Side-chain swaps in a nanobody designed against ATP synthase subunit epsilon

The starting design is a 117-residue nanobody that lies against strands and an adjoining loop of the F0F1 ATP synthase epsilon subunit from Psychroflexus. Every structure and binding outcome described here is computed, not measured.

Target: MHLEIVSPEDIILSEEVKSVSVPGMSGEFQILDNHAPVVSVLQKGTIKLDSSVTLPKKSKDKFYEKESKYNFDISGGVIELQDNKVVILID

Starting nanobody: DVQLVESGGGVVQPGGSLRLSCVASGYAVKDLINGWYRQAPGKEREKVAHIIRLGATNYADSAKGRFTISRDESKNTVYLQMNSLRPEDTAAYYCRALLLERYEFYWGQGTLVTVSS

In silico complex, binder last:
Amino acid sequence: MHLEIVSPEDIILSEEVKSVSVPGMSGEFQILDNHAPVVSVLQKGTIKLDSSVTLPKKSKDKFYEKESKYNFDISGGVIELQDNKVVILID
Amino acid sequence: DVQLVESGGGVVQPGGSLRLSCVASGYAVKDLINGWYRQAPGKEREKVAHIIRLGATNYADSAKGRFTISRDESKNTVYLQMNSLRPEDTAAYYCRALLLERYEFYWGQGTLVTVSS
Repeated sequence: MHLEIVSPEDIILSEEVKSVSVPGMSGEFQILDNHAPVVSVLQKGTIKLDSSVTLPKKSKDKFYEKESKYNFDISGGVIELQDNKVVILID
Repeated sequence: DVQLVESGGGVVQPGGSLRLSCVASGYAVKDLINGWYRQAPGKEREKVAHIIRLGATNYADSAKGRFTISRDESKNTVYLQMNSLRPEDTAAYYCRALLLERYEFYWGQGTLVTVSS
């Protein structure tokens, strides 16, 4: 599935991923291929990607590795999933 | 190219209301990720509100409960309804659009809001 993580001023990541975990309002949830359409608000927490993802040079500093996943801390945001495309607009 | 034109700014007393409009051209607003930002004199530009393509909204803490972002697809327009205005809301307000297909960010020229007696 295609993942885009976008800030108000920049594109943080635009890559094919196997999974992404996000901090939903009712707790963390994971998105895999063929997930049903989702539109939701995200709370403060961590976006987690599998370590097979290639991080872009300009954004590599924003991620840290933990438990064999790339982690990116956010203060909140929104997530949109449709047609195997995931867009996360972070605060 | 996406072009954004803001309007609806002005001078209003504390406790008053204003509705800002952002007319988009070049692309349909339903296919854009839109937001409102503001910049007070001597301060950094800050997020006020976002609306994503499927309609979810997100607000800065300072705007929650007082401001509402919306859009009208038939007029290709994004709105910011501002209620219970305070002197601290005085700023230039900017509309922003994100066209994800092309990884492009577009900004309007801004509309000035002054909250003063």

Numbering is sequential along each chain, not by an antibody scheme. Target residues are marked as such, and all others belong to the binder. CDR2 covers the target's Val39, Val78, Glu80 and Leu89, while CDR3 covers the target's Val6 to Ile11. In the framework, Tyr37 rests on target Pro8 and Lys47 forms a salt bridge with target Asp91. Each mutant is made from, and compared with, the best design so far, called the reference.

Mutant 1. The binder is altered by threonine in place of Asn34, a CDR1 residue with no steady target contact. Its predicted grip stays about the same. Thr34 also makes no steady contact, which probably explains the indifference, and the starting design remains the reference.

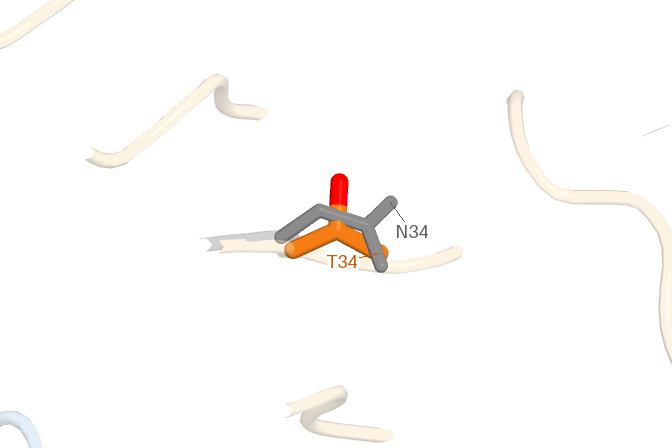
Threonine in place of Asn34, with no target residue near enough to draw; close-ups show old side chains gray, new ones orange and target residues blue. The close-ups each come from a single predicted structure, whose polar contacts are dashed; some don't hold up in repeat predictions, and the text doesn't count them.

Mutant 2. Alanine goes in place of Thr57 (CDR2), which grazes target Val41 and Val78, and valine in place of Tyr103 (CDR3), which hydrogen-bonds to target Glu4 and Ser14 and lies against target Ile11. Modelled binding appears diminished. No reliable pose emerges; both swaps shorten a side chain and remove a hydroxyl, and either could be responsible.

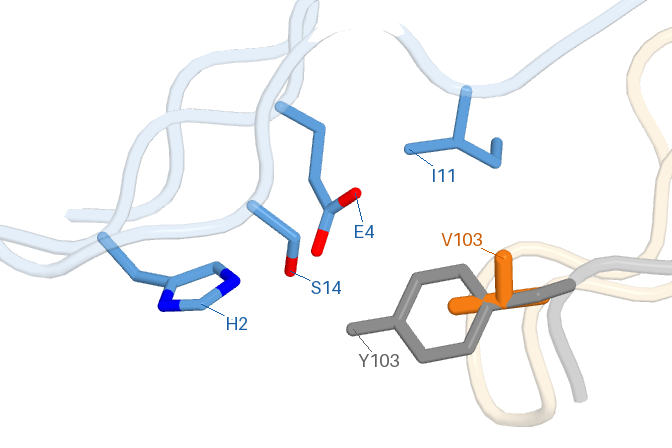
Valine in place of Tyr103, with target His2, Glu4, Ile11 and Ser14.

Mutant 3. This variant has valine in place of Ile33 (CDR1), which brushes target Val87 and Leu89, and phenylalanine in place of Ile52 (CDR2), which rests on target Val78 and Glu80. It is predicted to bind worse and is dropped. Its placement is uncertain. A ring may crowd position 52, though the valine could also contribute.

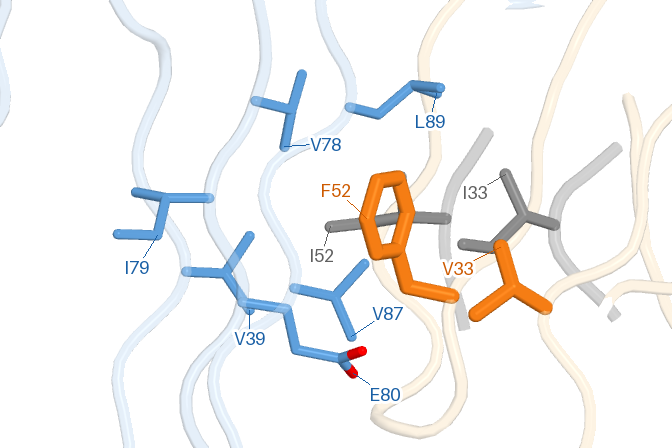
Phenylalanine in place of Ile52 and valine in place of Ile33, with target Val78, Glu80, Val87 and Leu89.

Mutant 4. Tyrosine is put in place of Leu100, a CDR3 residue touching target Val87. The computed grip is thereby loosened. The model finds no dependable pose, suggesting that the ring is too bulky for this spot.

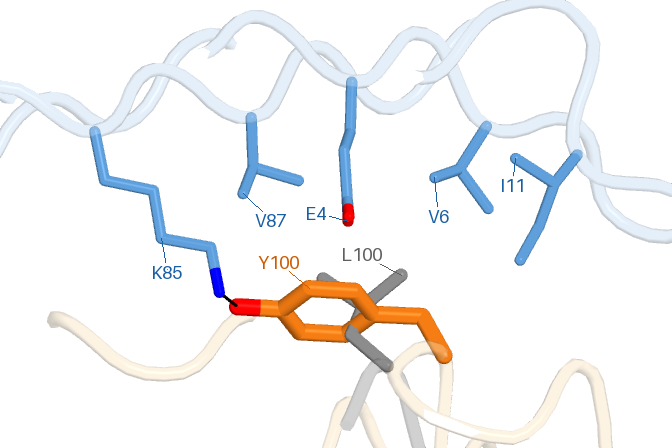
Tyrosine in place of Leu100, with target Glu4, Val6 and Val87.

Mutant 5. Tryptophan goes in place of Ile52, which meets target Val78 and Glu80, and tyrosine in place of Arg53, which forms a salt bridge with that glutamate. In their presence, predicted binding appears diminished. The complex is not confidently placed. Crowding at position 52 would fit mutant 3 too, but the swaps cannot be separated.

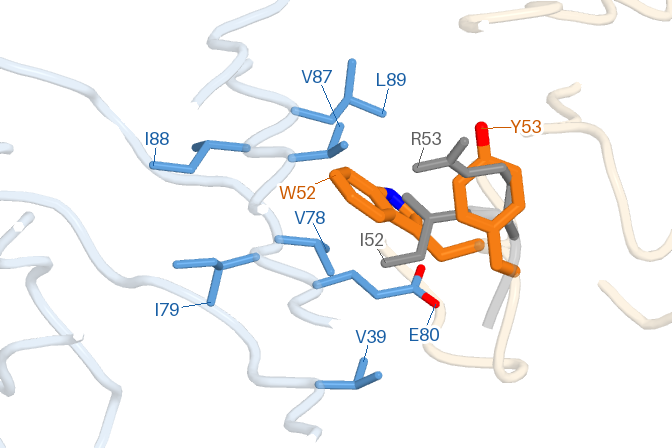
Tryptophan in place of Ile52 and tyrosine in place of Arg53, with target Val78, Glu80 and Val87.

Mutant 6. This variant has arginine in place of Phe105, whose CDR3 ring covers target Val6 and Pro8 through Ile11. It is expected to bind worse and is dropped. No trustworthy pose results. Despite the nearby acids, a long charged chain seems a poor cover for this partly hydrophobic patch.

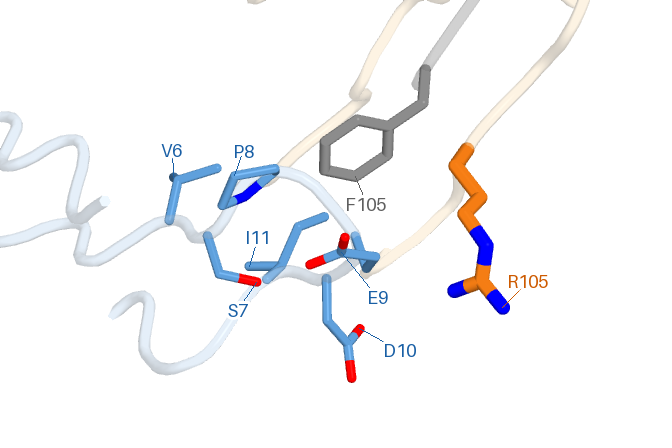
Arginine in place of Phe105, with target Val6 through Ile11.

Mutant 7. The binder receives aspartate in place of Leu100, beside target Val87, and leucine in place of Phe105, over target Val6 and Pro8 through Ile11. Its modelled grip is essentially unchanged, so neither swap is kept. Leu105 still touches target Val6, Asp10 and Ile11, while Asp100 approaches the like charge of target Glu4. New contacts elsewhere, including Ile33 with target Val87, may offset that repulsion.

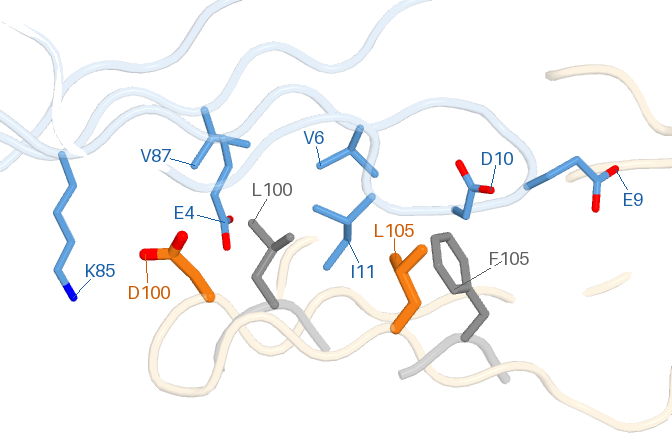
Aspartate in place of Leu100 and leucine in place of Phe105, with target Glu4, Val6, Ile11 and Val87.

Mutant 8. Lysine goes in place of Leu54 (CDR2), which contacts target Val39, Glu80 and Gln82, and isoleucine in place of Leu98 (CDR3), which sits on target Val6. Computed binding appears diminished. With no convincing pose, the cause is open: charge beside a valine and altered branching are both candidates.

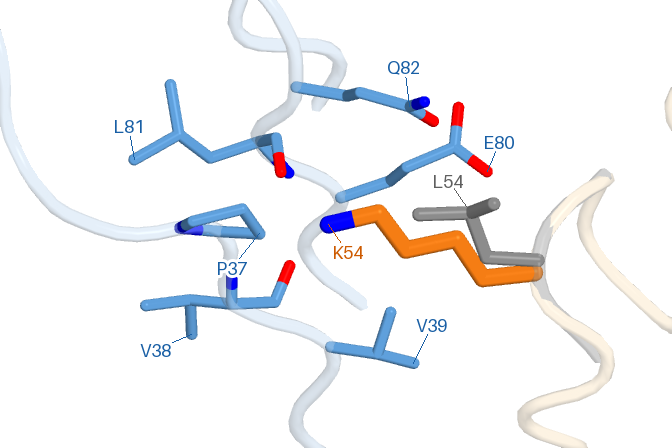
Lysine in place of Leu54, laid onto the reference pose, with target Val39, Glu80 and Gln82.

Mutant 9. This variant has histidine in place of Phe105, the ring over target Val6 and Pro8 through Ile11. The prediction is no gain and no loss, and the reference stands. His105 retains only target Asp10 and Ile11, suggesting that a compact side chain covering these is enough.

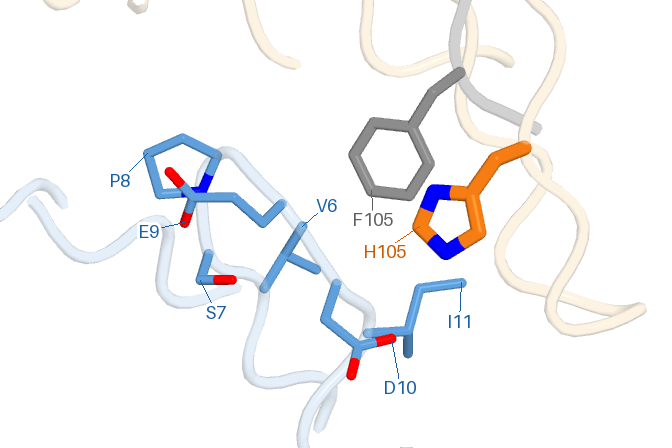
Histidine in place of Phe105, with target Val6 through Ile11.

Mutant 10. Leucine goes in place of Ile52, on target Val78 and Glu80, and lysine in place of Tyr103, which touches target Glu4, Ile11 and Ser14. The predicted grip is greatly tightened, and this mutant becomes the reference. Leu52 keeps the old contacts and adds target Leu89; Lys103 holds only target Ile11. Tyr37 gains a hydrogen bond to the backbone of target Pro8, against which Lys47 and His50 now settle, while Arg53 loses its salt bridge. Better hydrophobic fit and added positive charge near an acidic surface may both help.

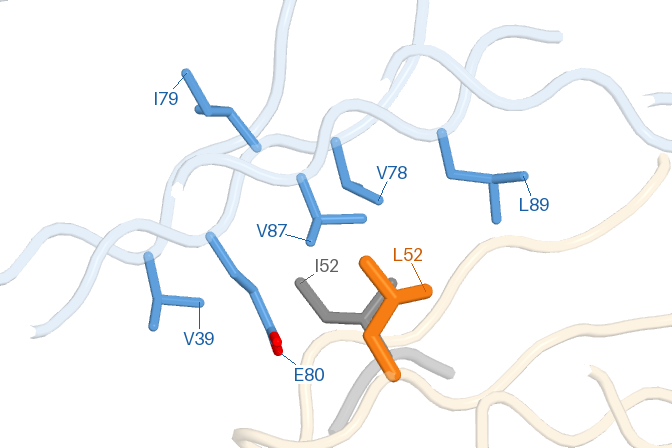
Leucine in place of Ile52, with target Val78, Glu80 and Leu89.

Mutant 11. Leucine goes in place of Asn58 (CDR2), which now touches target Val78 and hydrogen-bonds to target Asp91, and phenylalanine in place of Leu98, now on target Val6 and Ile11. Modelled binding appears diminished. Leu58 spreads over target Gly77, Val78, Leu89 and Asp91 but cannot form the hydrogen bond. Phe98 keeps its partners, yet Phe105 loses target Ile11. Either loss may matter.

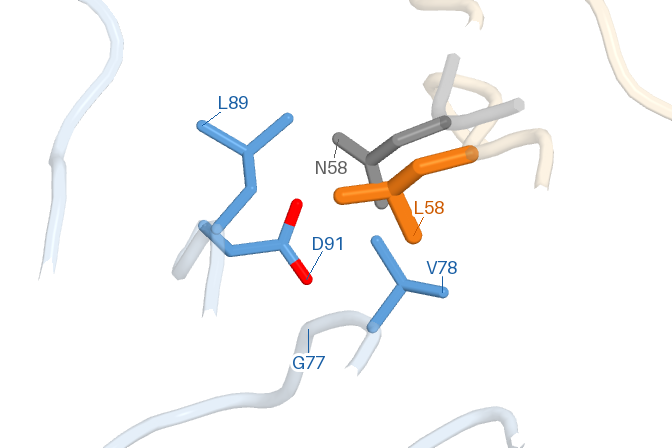
Leucine in place of Asn58, with target Gly77, Val78, Leu89 and Asp91.

Mutant 12. This variant has leucine in place of Ile33, in light contact with target Val87, and glycine in place of Asn58, the partner of target Val78 and Asp91. It is predicted to bind far worse and is dropped. The pose is unresolved. Glycine removes the amide and loosens the backbone, a plausible but unisolated cause.

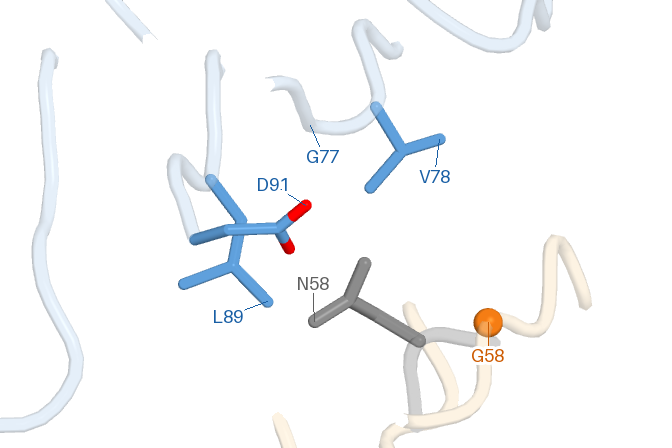
Glycine in place of Asn58, with target Gly77, Val78, Leu89 and Asp91.

Mutant 13. The binder is altered by arginine in place of Glu104, a CDR3 residue without steady target contact. Its computed grip is tightened, making this the reference. Arg104 has no steady partner either, so contacts do not explain the gain. The charge reversal may suit the acidic target face from a distance.

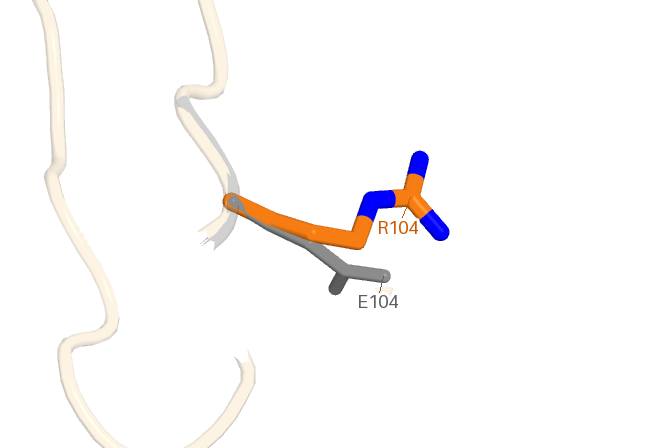
Arginine in place of Glu104, with no target residue near enough to draw.

Mutant 14. Isoleucine goes in place of Leu52, on target Val78, Glu80 and Leu89, and tryptophan in place of Leu98, on target Val6 and Ile11. Predicted binding appears sharply diminished. No credible pose is found. The first swap undoes part of mutant 10, and the second may overfill its site.

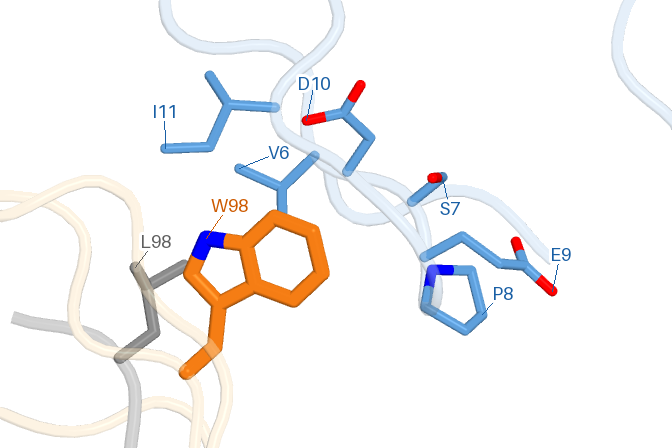
Tryptophan in place of Leu98, with target Val6 through Ile11.

Mutant 15. This variant has leucine in place of Ala56 (CDR2), which touches target Val78 and bonds through its backbone to target Glu80, and phenylalanine in place of Leu98, on target Val6 and Ile11. It is expected to bind far worse and is dropped. Phe98 keeps its partners, but Leu56 leaves target Glu80 and lies along target Val39 to Val41 and Val78. The framework's hold on target Pro8 weakens, suggesting that added bulk shifts the binder.

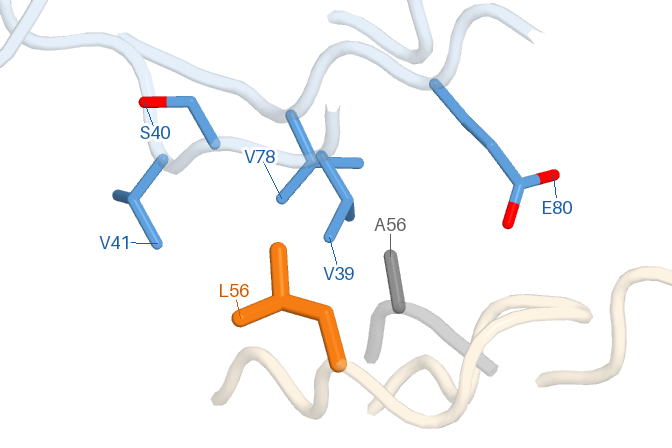
Leucine in place of Ala56, with target Val39, Ser40, Val41, Val78 and Glu80.

Mutant 16. The CDR3 loop receives methionine in place of Arg96, which hydrogen-bonds to the backbone of target Pro8, and isoleucine in place of Leu100, on target Glu4 and Val87. The modelled grip is greatly loosened. Ile100 keeps both contacts, whereas Met96 has no steady partner and Tyr37 also loses its bond to target Pro8. Weaker anchoring of that loop is the likelier cause.

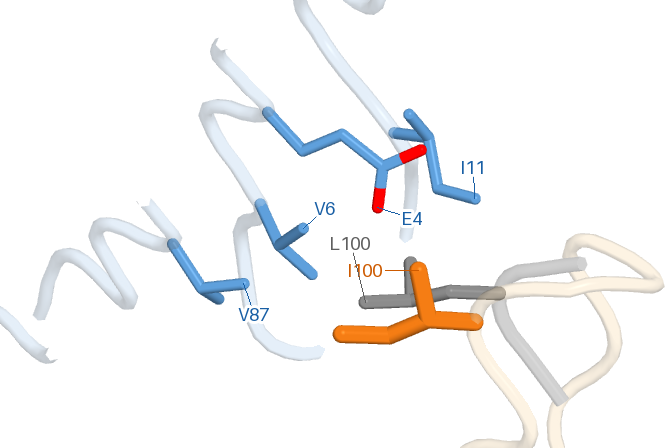
Isoleucine in place of Leu100, with target Glu4, Val6, Ile11 and Val87.

Mutant 17. Isoleucine goes in place of Leu52, on target Val78, Glu80 and Leu89, and leucine in place of Phe105, now on target Asp10 and Ile11. Computed binding appears sharply diminished. No pose is reliable. Leu105 is tolerated in mutant 7, so suspicion falls on Ile52, shared with mutant 14, though the backgrounds differ.

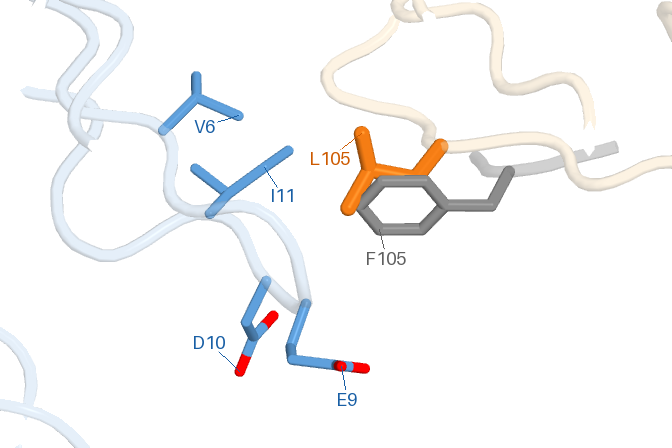
Leucine in place of Phe105, with target Val6, Glu9, Asp10 and Ile11.

Mutant 18. This variant has proline in place of Ala28, a CDR1 residue with no steady target contact. The prediction is neither gain nor loss, and the swap is not kept. Pro28 also stays off the target, and the loop apparently accepts its rigidity.

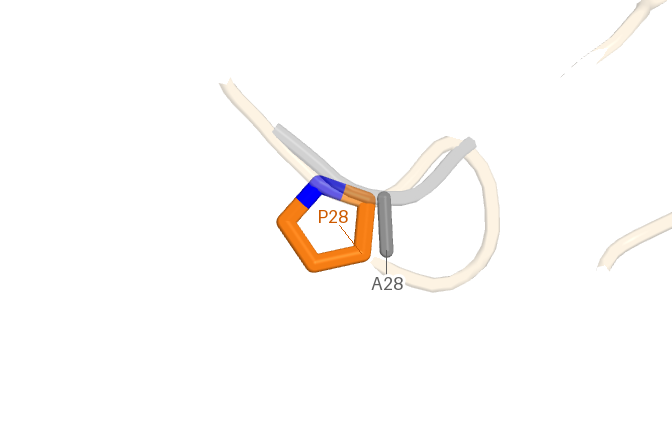
Proline in place of Ala28, with no target residue near enough to draw.

Mutant 19. Leucine goes in place of Ile33, which skims target Val87, and methionine in place of Arg53, now bonded to target Glu80 through its backbone. The predicted grip is tightened, and both swaps are kept. Leu33 remains marginal, while Met53 preserves the backbone bond and adds contact with target Val87. That hydrophobic contact may explain the gain, although neither swap is tested alone.

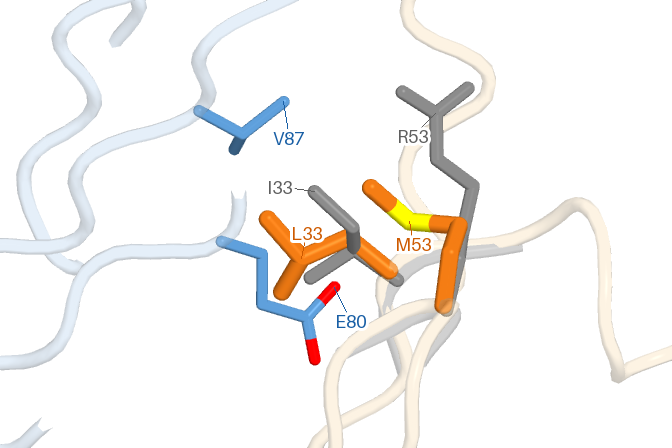
Methionine in place of Arg53 and leucine in place of Ile33, with target Glu80 and Val87.

Mutant 19 is the best design overall, carrying Leu33, Leu52, Met53, Lys103 and Arg104. It has a confidently modelled interface and is predicted to bind far better than the start.

Final nanobody: DVQLVESGGGVVQPGGSLRLSCVASGYAVKDLLNGWYRQAPGKEREKVAHILMLGATNYADSAKGRFTISRDESKNTVYLQMNSLRPEDTAAYYCRALLLERKRFYWGQGTLVTVSS

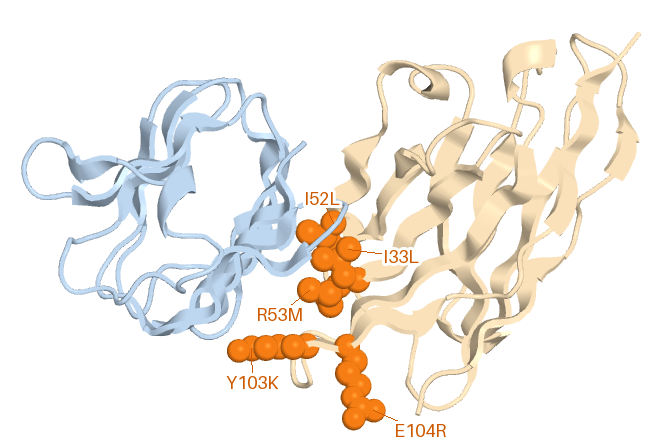
The final complex, with the target pale blue, the binder pale orange and side chains that differ from the start as orange spheres.

The predictions favor a CDR2 that bonds to target Glu80 through the backbone of residues 53 to 56. Its preferred side chains are flexible and nonpolar: Leu52 on target Val78 and Leu89, Met53 on target Val87 and Leu54 on target Val39, with a small residue at 56. Polar anchors complete the hold, with Tyr37 and Arg96 bonding to the backbone of target Pro8, and Lys47 and Asn58 engaging target Asp91. In CDR3, the models favor leucines at 98 and 100 over target Val6, Ile11 and Val87, a compact residue such as phenylalanine at 105, and positive charge at 104 and perhaps 103.

They disfavor tyrosine at 100 and arginine at 105. On the weaker evidence of paired swaps, they also argue against rings at 52 or 98, isoleucine at 52, bulk at 56, lysine at 54 and removal of the hydrogen-bonding side chains at 58 and 96.